# Side-chain swaps in a minibinder against an acyl carrier protein

The target was an acyl carrier protein from Streptosporangiaceae: MDESRASIAAVISCTVAQVTGRESPREDPHLNLLDDFGVDSLALLEVVEILEKRFQVTIPDEDTGQMRTLGDLMSVLQRLTDPTSLRHR

The starting design was an 83-residue helical minibinder: PSLAELIDMHRRQGQEIHAEVYGHRLSAAELRRFAGILREAVSELLRRARALGGAIPEEVREEAERLIRNFRTFAERLERMAQ

Structure prediction before any mutation:
């Protein structure tokens, strides 16, 4: 994905809907994956796998274990897809 | 136990394994052991679903399919972490 932060948010929202079978969430970075969308720890791993394939990145296990909000996912993907940050771990 | 009950039991087990994996530093052997547990759970769910066939309520079938996908994903991730 080579588009803006809003485009990343849209892809995440679509992925969450796909995994949960629920309506796409609003693209509000403060929304909680578990409390607001029913994405528990197991479903999150499926979300992560789809996003890794879509963006052609590897999300570190440290990030995966600490993600709680839509904004957390957006921040990680933004970091991993930003050309100026590609060497950052 | 019913298929729905089996799904709930395995979901809880998977969530406990998740907490162990992300809450502690585990050895490669421990990670591989957890992956094996998840893969055996998938096998059990598939065997039970096949035995019931068309008698499975649609919502229970969908739950089983989601849990199986989730467990396969998690097991693969654990195996990669163990390398």
């Amino acid at each position: 994905m080579d588009e803006s932060r809003a485009s990343i948010a849209a892809v995440i929202s679509c992925t969450v809907a796909q995994v949960t079978g629920r309506e796409s969430p609003r693209e509000d970075p403060h929304l909680n994956l578990l409390d607001d969308f029913g994405v528990d720890s197991l479903a999150l791993l499926e979300v992560v796998e789809i996003l890794e394939k879509r963006f052609q990145v590897t999300i570190p296990d440290e990030d995966t274990g600490q993600m709680r909000t839509l904004g957390d996912l957006m921040s990680v993907l933004q970091r991993l897809t930003d050309p100026t940050s590609l060497r950052h771990r | 136990p019913s298929l729905a009950e089996l799904i709930d039991m395995h979901r809880r087990q998977g969530q406990e394994i998740h907490a162990e994996v992300y809450g502690h530093r585990l050895s490669a052997a421990e990670l591989r052991r957890f992956a094996g547990i998840l893969r055996e759970a998938v096998s059990e769910l598939l065997r039970r679903a096949r035995a019931l066939g068309g008698a499975i309520p649609e919502e229970v079938r969908e739950e089983a399919e989601r849990l199986i996908r989730n467990f396969r994903t998690f097991a693969e991730r654990l195996e990669r972490m163990a390398q």

The site was largely helical and acidic. On the target, hydrophobic L42 and L45 lay among D40, E46, E49, E52 and D61, and the binder met this surface with its helices 1 and 3. All structures and outcomes came from computational prediction, and none was confirmed by experiment. Each step was made on the running best and compared with it.

## Helix 3 and its neighbors

Step 1 combined Q15N, N70R and R77K, and the variant ranked far lower. Binder Q15 and N70 had packed on target L42 while hydrogen-bonding to D40 and E46, respectively. Binder R77 had packed on target L45 and formed salt bridges with E49, E52 and D61. The variant could not be placed reliably on the target, and no single swap could be blamed.

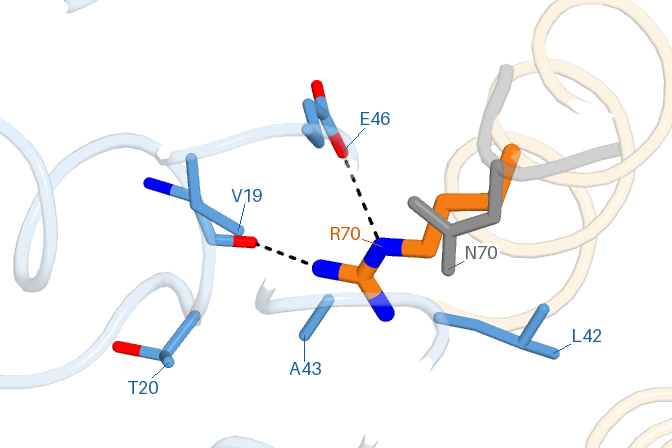
N70R is shown near target V19, T20, L42, A43 and E46, with the old side chain gray, the new one orange and target residues blue. Throughout, dashed lines are the polar contacts of just the one model drawn; only those that persist from model to model count as bonds in the text.

In step 2, L67M was predicted to bind more weakly. This helix 3 leucine had only grazed target L42, and methionine made no consistent contact. So small a change at the interface did not clearly explain the result.

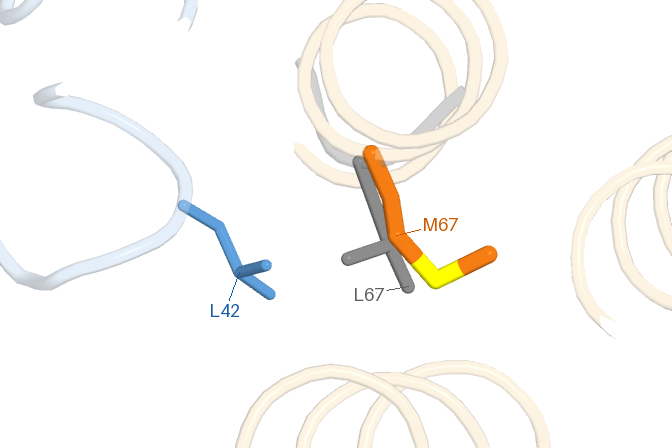
L67M is shown beside target L42.

M81L, in step 3, ranked lower than the running best. Near the end of helix 3, methionine had rested against target D61, which leucine scarcely reached. The longer, unbranched side chain probably spanned the gap better.

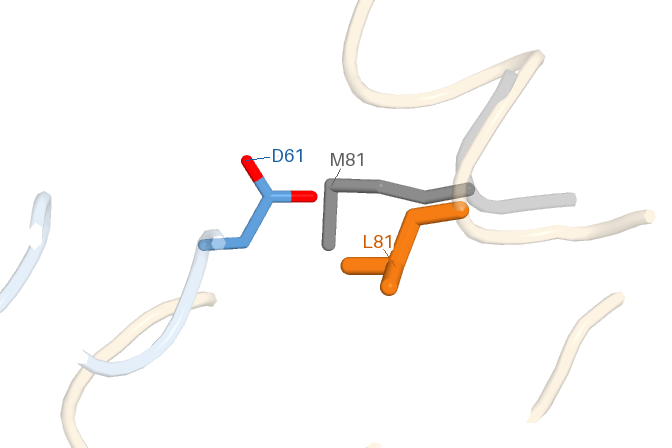
M81L is shown beside target D61.

## Helix 1 and the surface around target S41

Step 4 made H18F, which was expected to be a stronger binder and became the running best. Histidine had packed on target S41 and L45, whereas phenylalanine lay mainly against S41. Binder Y22 gained contact with target T64, while binder T73 lost contact with L45. A larger, nonpolar ring may have suited this uncharged patch and settled helix 1 differently.

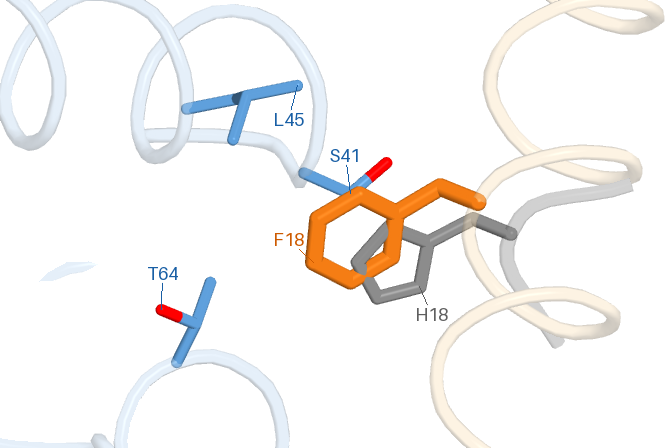
H18F is shown with target S41, L45 and T64.

With Q15D in step 5, the design was predicted to bind more weakly. Glutamine had hydrogen-bonded to target D40 and packed on L42. Aspartate lost both interactions and put a negative charge close to D40, so repulsion was a likely contributor.

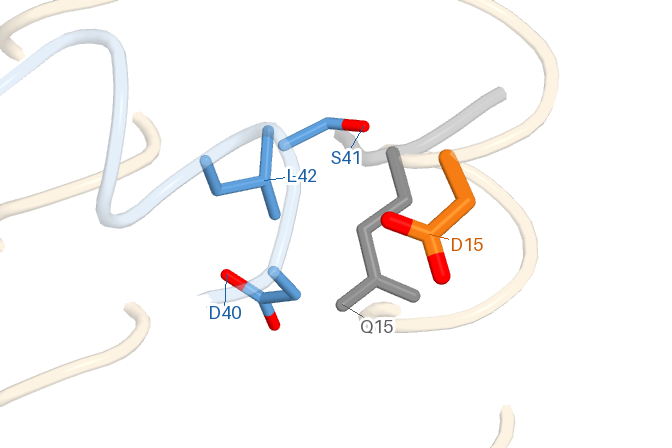
Q15D is shown with target D40, S41 and L42.

Step 6 brought together F18R, R69M and R80H, for a much lower rank. Binder F18 had packed on target S41, while R69 and R80 on helix 3 had formed salt bridges with target E46 and E49, respectively. No dependable binding arrangement emerged. Removing positive charge opposite the glutamates and adding it at the uncharged patch could each have contributed.

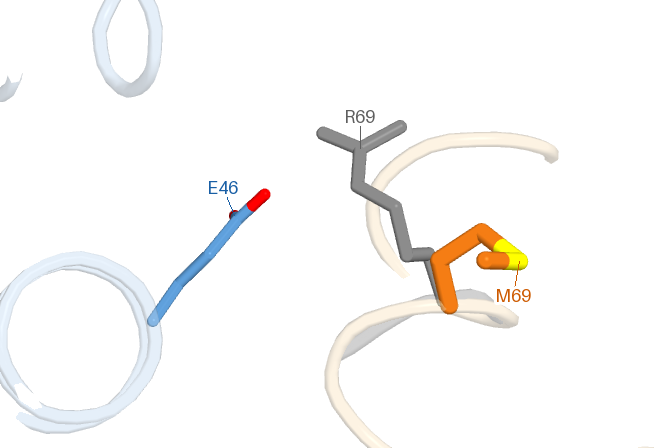
R69M is shown near target E46, with the variant overlaid on the earlier design's pose.

## Helix 3 across target L42, L45 and E46

R69H, in step 7, was expected to be a weaker binder. Arginine had lain against target E46 and paired with its charge. Histidine instead hydrogen-bonded to target E49, and binder N70 lost its hydrogen bond to E46. The shorter, mostly neutral side chain was apparently a poor substitute among these acids.

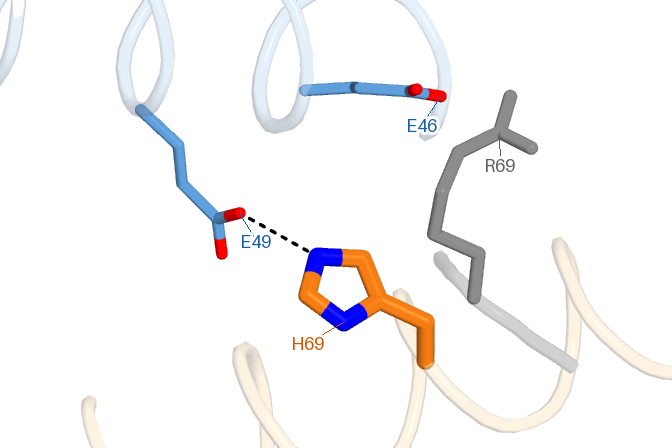
R69H is shown with target E46 and E49.

In step 8, F74Y was predicted to bind much more weakly. Tyrosine packed on target L42 and L45 just as phenylalanine had, but the hydrogen bond from binder N70 to target E46 disappeared. The added hydroxyl may have been costly to bury near the leucines, although the contacts did not fully explain so large a drop.

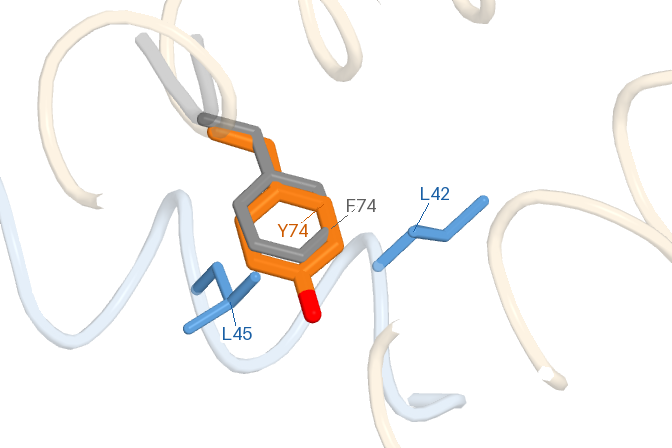
F74Y is shown with target L42 and L45.

Step 9, N70Q, ranked higher and was carried forward alongside F18. Asparagine had hydrogen-bonded to target E46, whereas glutamine packed on L42. Its extra methylene probably helped it cover the leucine while keeping a polar tip suited to the acidic surroundings.

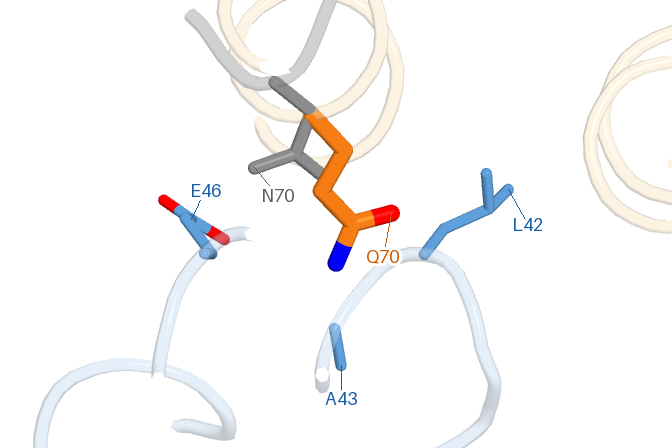
N70Q is shown with target L42, A43 and E46.

Together, R66M, R69Q and T73A in step 10 were predicted to bind more weakly. Binder position 66 went from brushing target V19 and T20 to brushing V19 alone. Q69 replaced the salt bridge to target E46 with a hydrogen bond, and A73 gave up most of threonine's packing on E49. Binder R77 gained a salt bridge to target D61, which apparently did not compensate. The swaps' separate effects remained unknown.

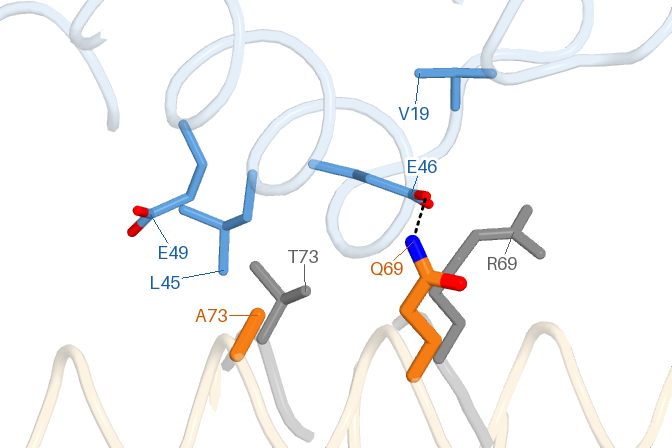
R69Q and T73A are shown with target V19, L45, E46 and E49.

## Helix 2 and the aromatic positions

F34H left the rank essentially unchanged in step 11 and was not kept. Neither side chain at this helix 2 position made lasting contact with the target, consistent with the neutral result.

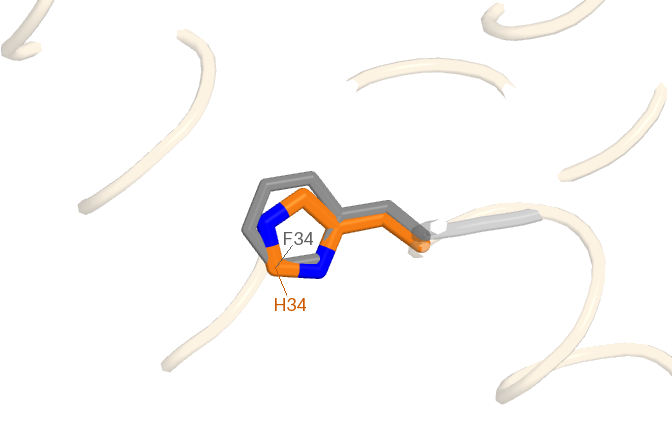
F34H is shown, with no target residue close enough to draw.

Step 12 combined R11V, R66M and F74W, giving what was expected to be a far weaker binder. Binder R11, on helix 1, had lightly touched target D40 and L42, R66 had brushed V19 and T20, and F74 had packed on L42 and L45. The binder shifted to another pose, in which none of the replacements held a contact. Tryptophan's bulk was a plausible cause, but it was not tested alone.

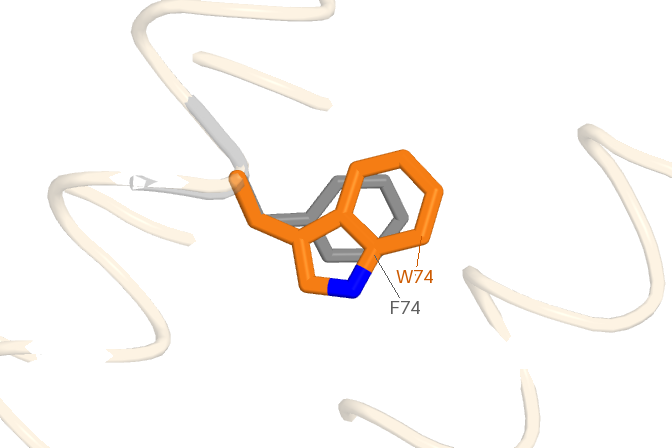
F74W is shown with the old binder overlaid on the new pose and no target residue close enough to draw.

The combination of F18Y, Y22Q and R69N in step 13 ranked far lower. Y18 kept the contact with target S41 but not the one F18 now made with L45. Y22 had covered target L45, D61, T64 and G65, whereas glutamine only skimmed D61 and G65. N69 lost the salt bridge and scarcely reached target E46, and binder M81 came away from D61. New contacts from binder Q70 to target A43 and from binder R77 to target D61 seemingly could not offset these combined losses.

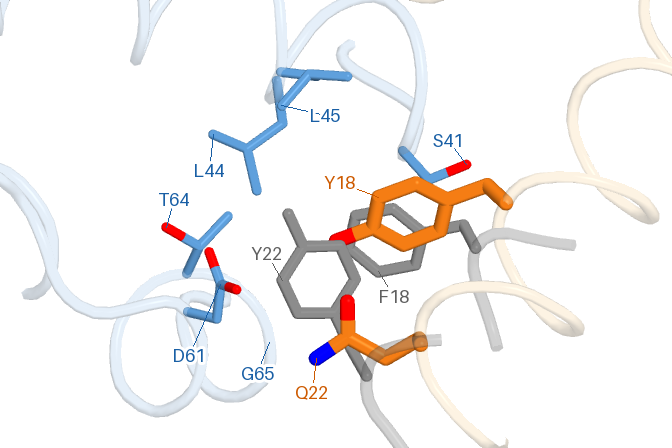
F18Y and Y22Q are shown with target S41, L44, L45, D61, T64 and G65.

In step 14, the binder swap E40A ranked about level with the running best and was set aside. This helix 2 position had no persistent target contact before or after, which may explain why its charge mattered little.

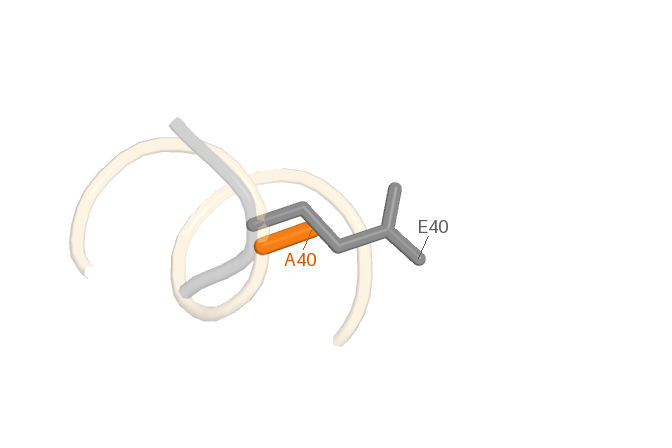
Binder E40A is shown, with no target residue close enough to draw.

F74N, in step 15, was predicted to bind far more weakly. Phenylalanine's packing on target L42 and L45 vanished, asparagine found no stable partner, and the pose changed. Taken with the tyrosine and tryptophan variants, this suggested that the position needed both the size and the nonpolar character of phenylalanine.

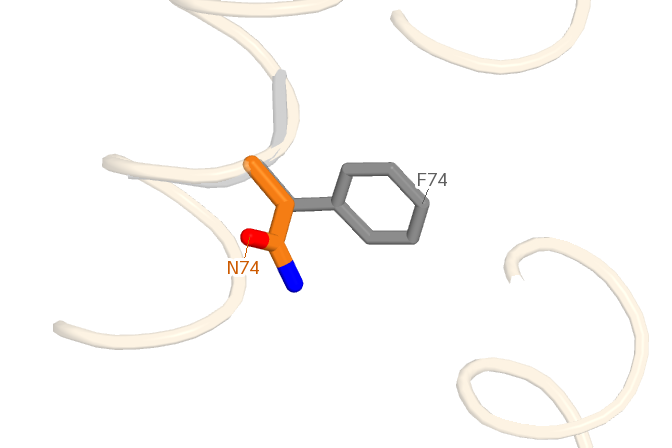
F74N is shown with the old binder overlaid on the new pose and no target residue close enough to draw.

## The loop residue D40 and nearby target surface

Step 16 introduced Q15N, A55R and F71L, which ranked higher and became the running best. Like glutamine, N15 hydrogen-bonded to target D40. It also packed on D40 and traded packing on L42 for hydrogen bonds to the backbone of S41 and L42. L71, on helix 3, kept phenylalanine's contact with target L42, while binder loop position 55 stayed clear of the target.

Elsewhere, binder R11 gained a salt bridge with target D40, binder F18 reached target T64, and binder Q70 packed on target A43. The shorter amide at position 15 may have fitted the target backbone well, but no swap was isolated. Q15N had also appeared in step 1, so its value could not be judged apart from its companions.

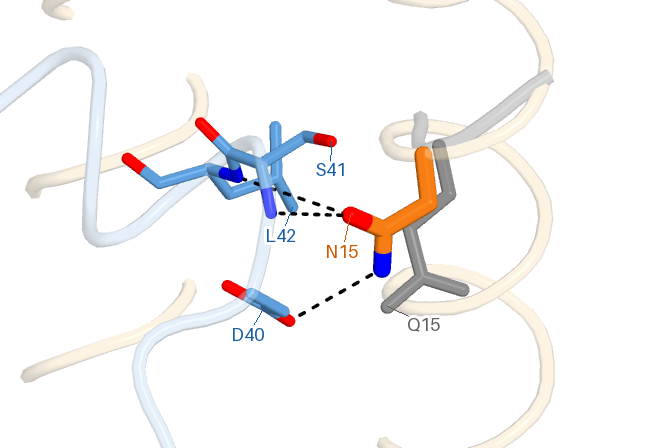
Q15N is shown with target D40, S41 and L42.

## The resulting design

The best design overall carried Q15N, H18F, A55R, N70Q and F71L. It ranked far above the start, with a confidently predicted interface.

Its sequence was: PSLAELIDMHRRQGNEIFAEVYGHRLSAAELRRFAGILREAVSELLRRARALGGRIPEEVREEAERLIRQLRTFAERLERMAQ

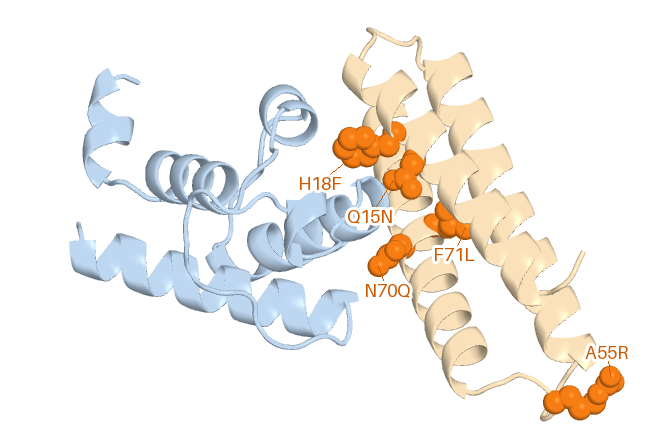
The whole final complex is shown with the target pale blue, the binder pale orange and the side chains that differ from the start as orange spheres.

## What the predictions favored for this target

The predictions favored nonpolar cover for target L42 and L45, surrounded by polar and positive side chains. Binder F74 lay on both leucines, supported by L71 at L42 and F18 at L45. Glutamine was preferred to asparagine at binder position 70, and in the final design it packed on target L42 and A43 while hydrogen-bonding to E46. Binder Y22 and the long M81 covered the region around target D61.

Binder arginines met the acids: R11 at target D40, R69 at E46, R77 at E49 and E52, and R80 at E49. Of these, only R69 was tested alone. Binder position 15 suited a neutral amide able to hydrogen-bond to target D40.

The predictions argued against negative charge at binder position 15, leucine at 81, methionine at 67, giving up arginine at 69 and, most strongly, replacing phenylalanine at 74.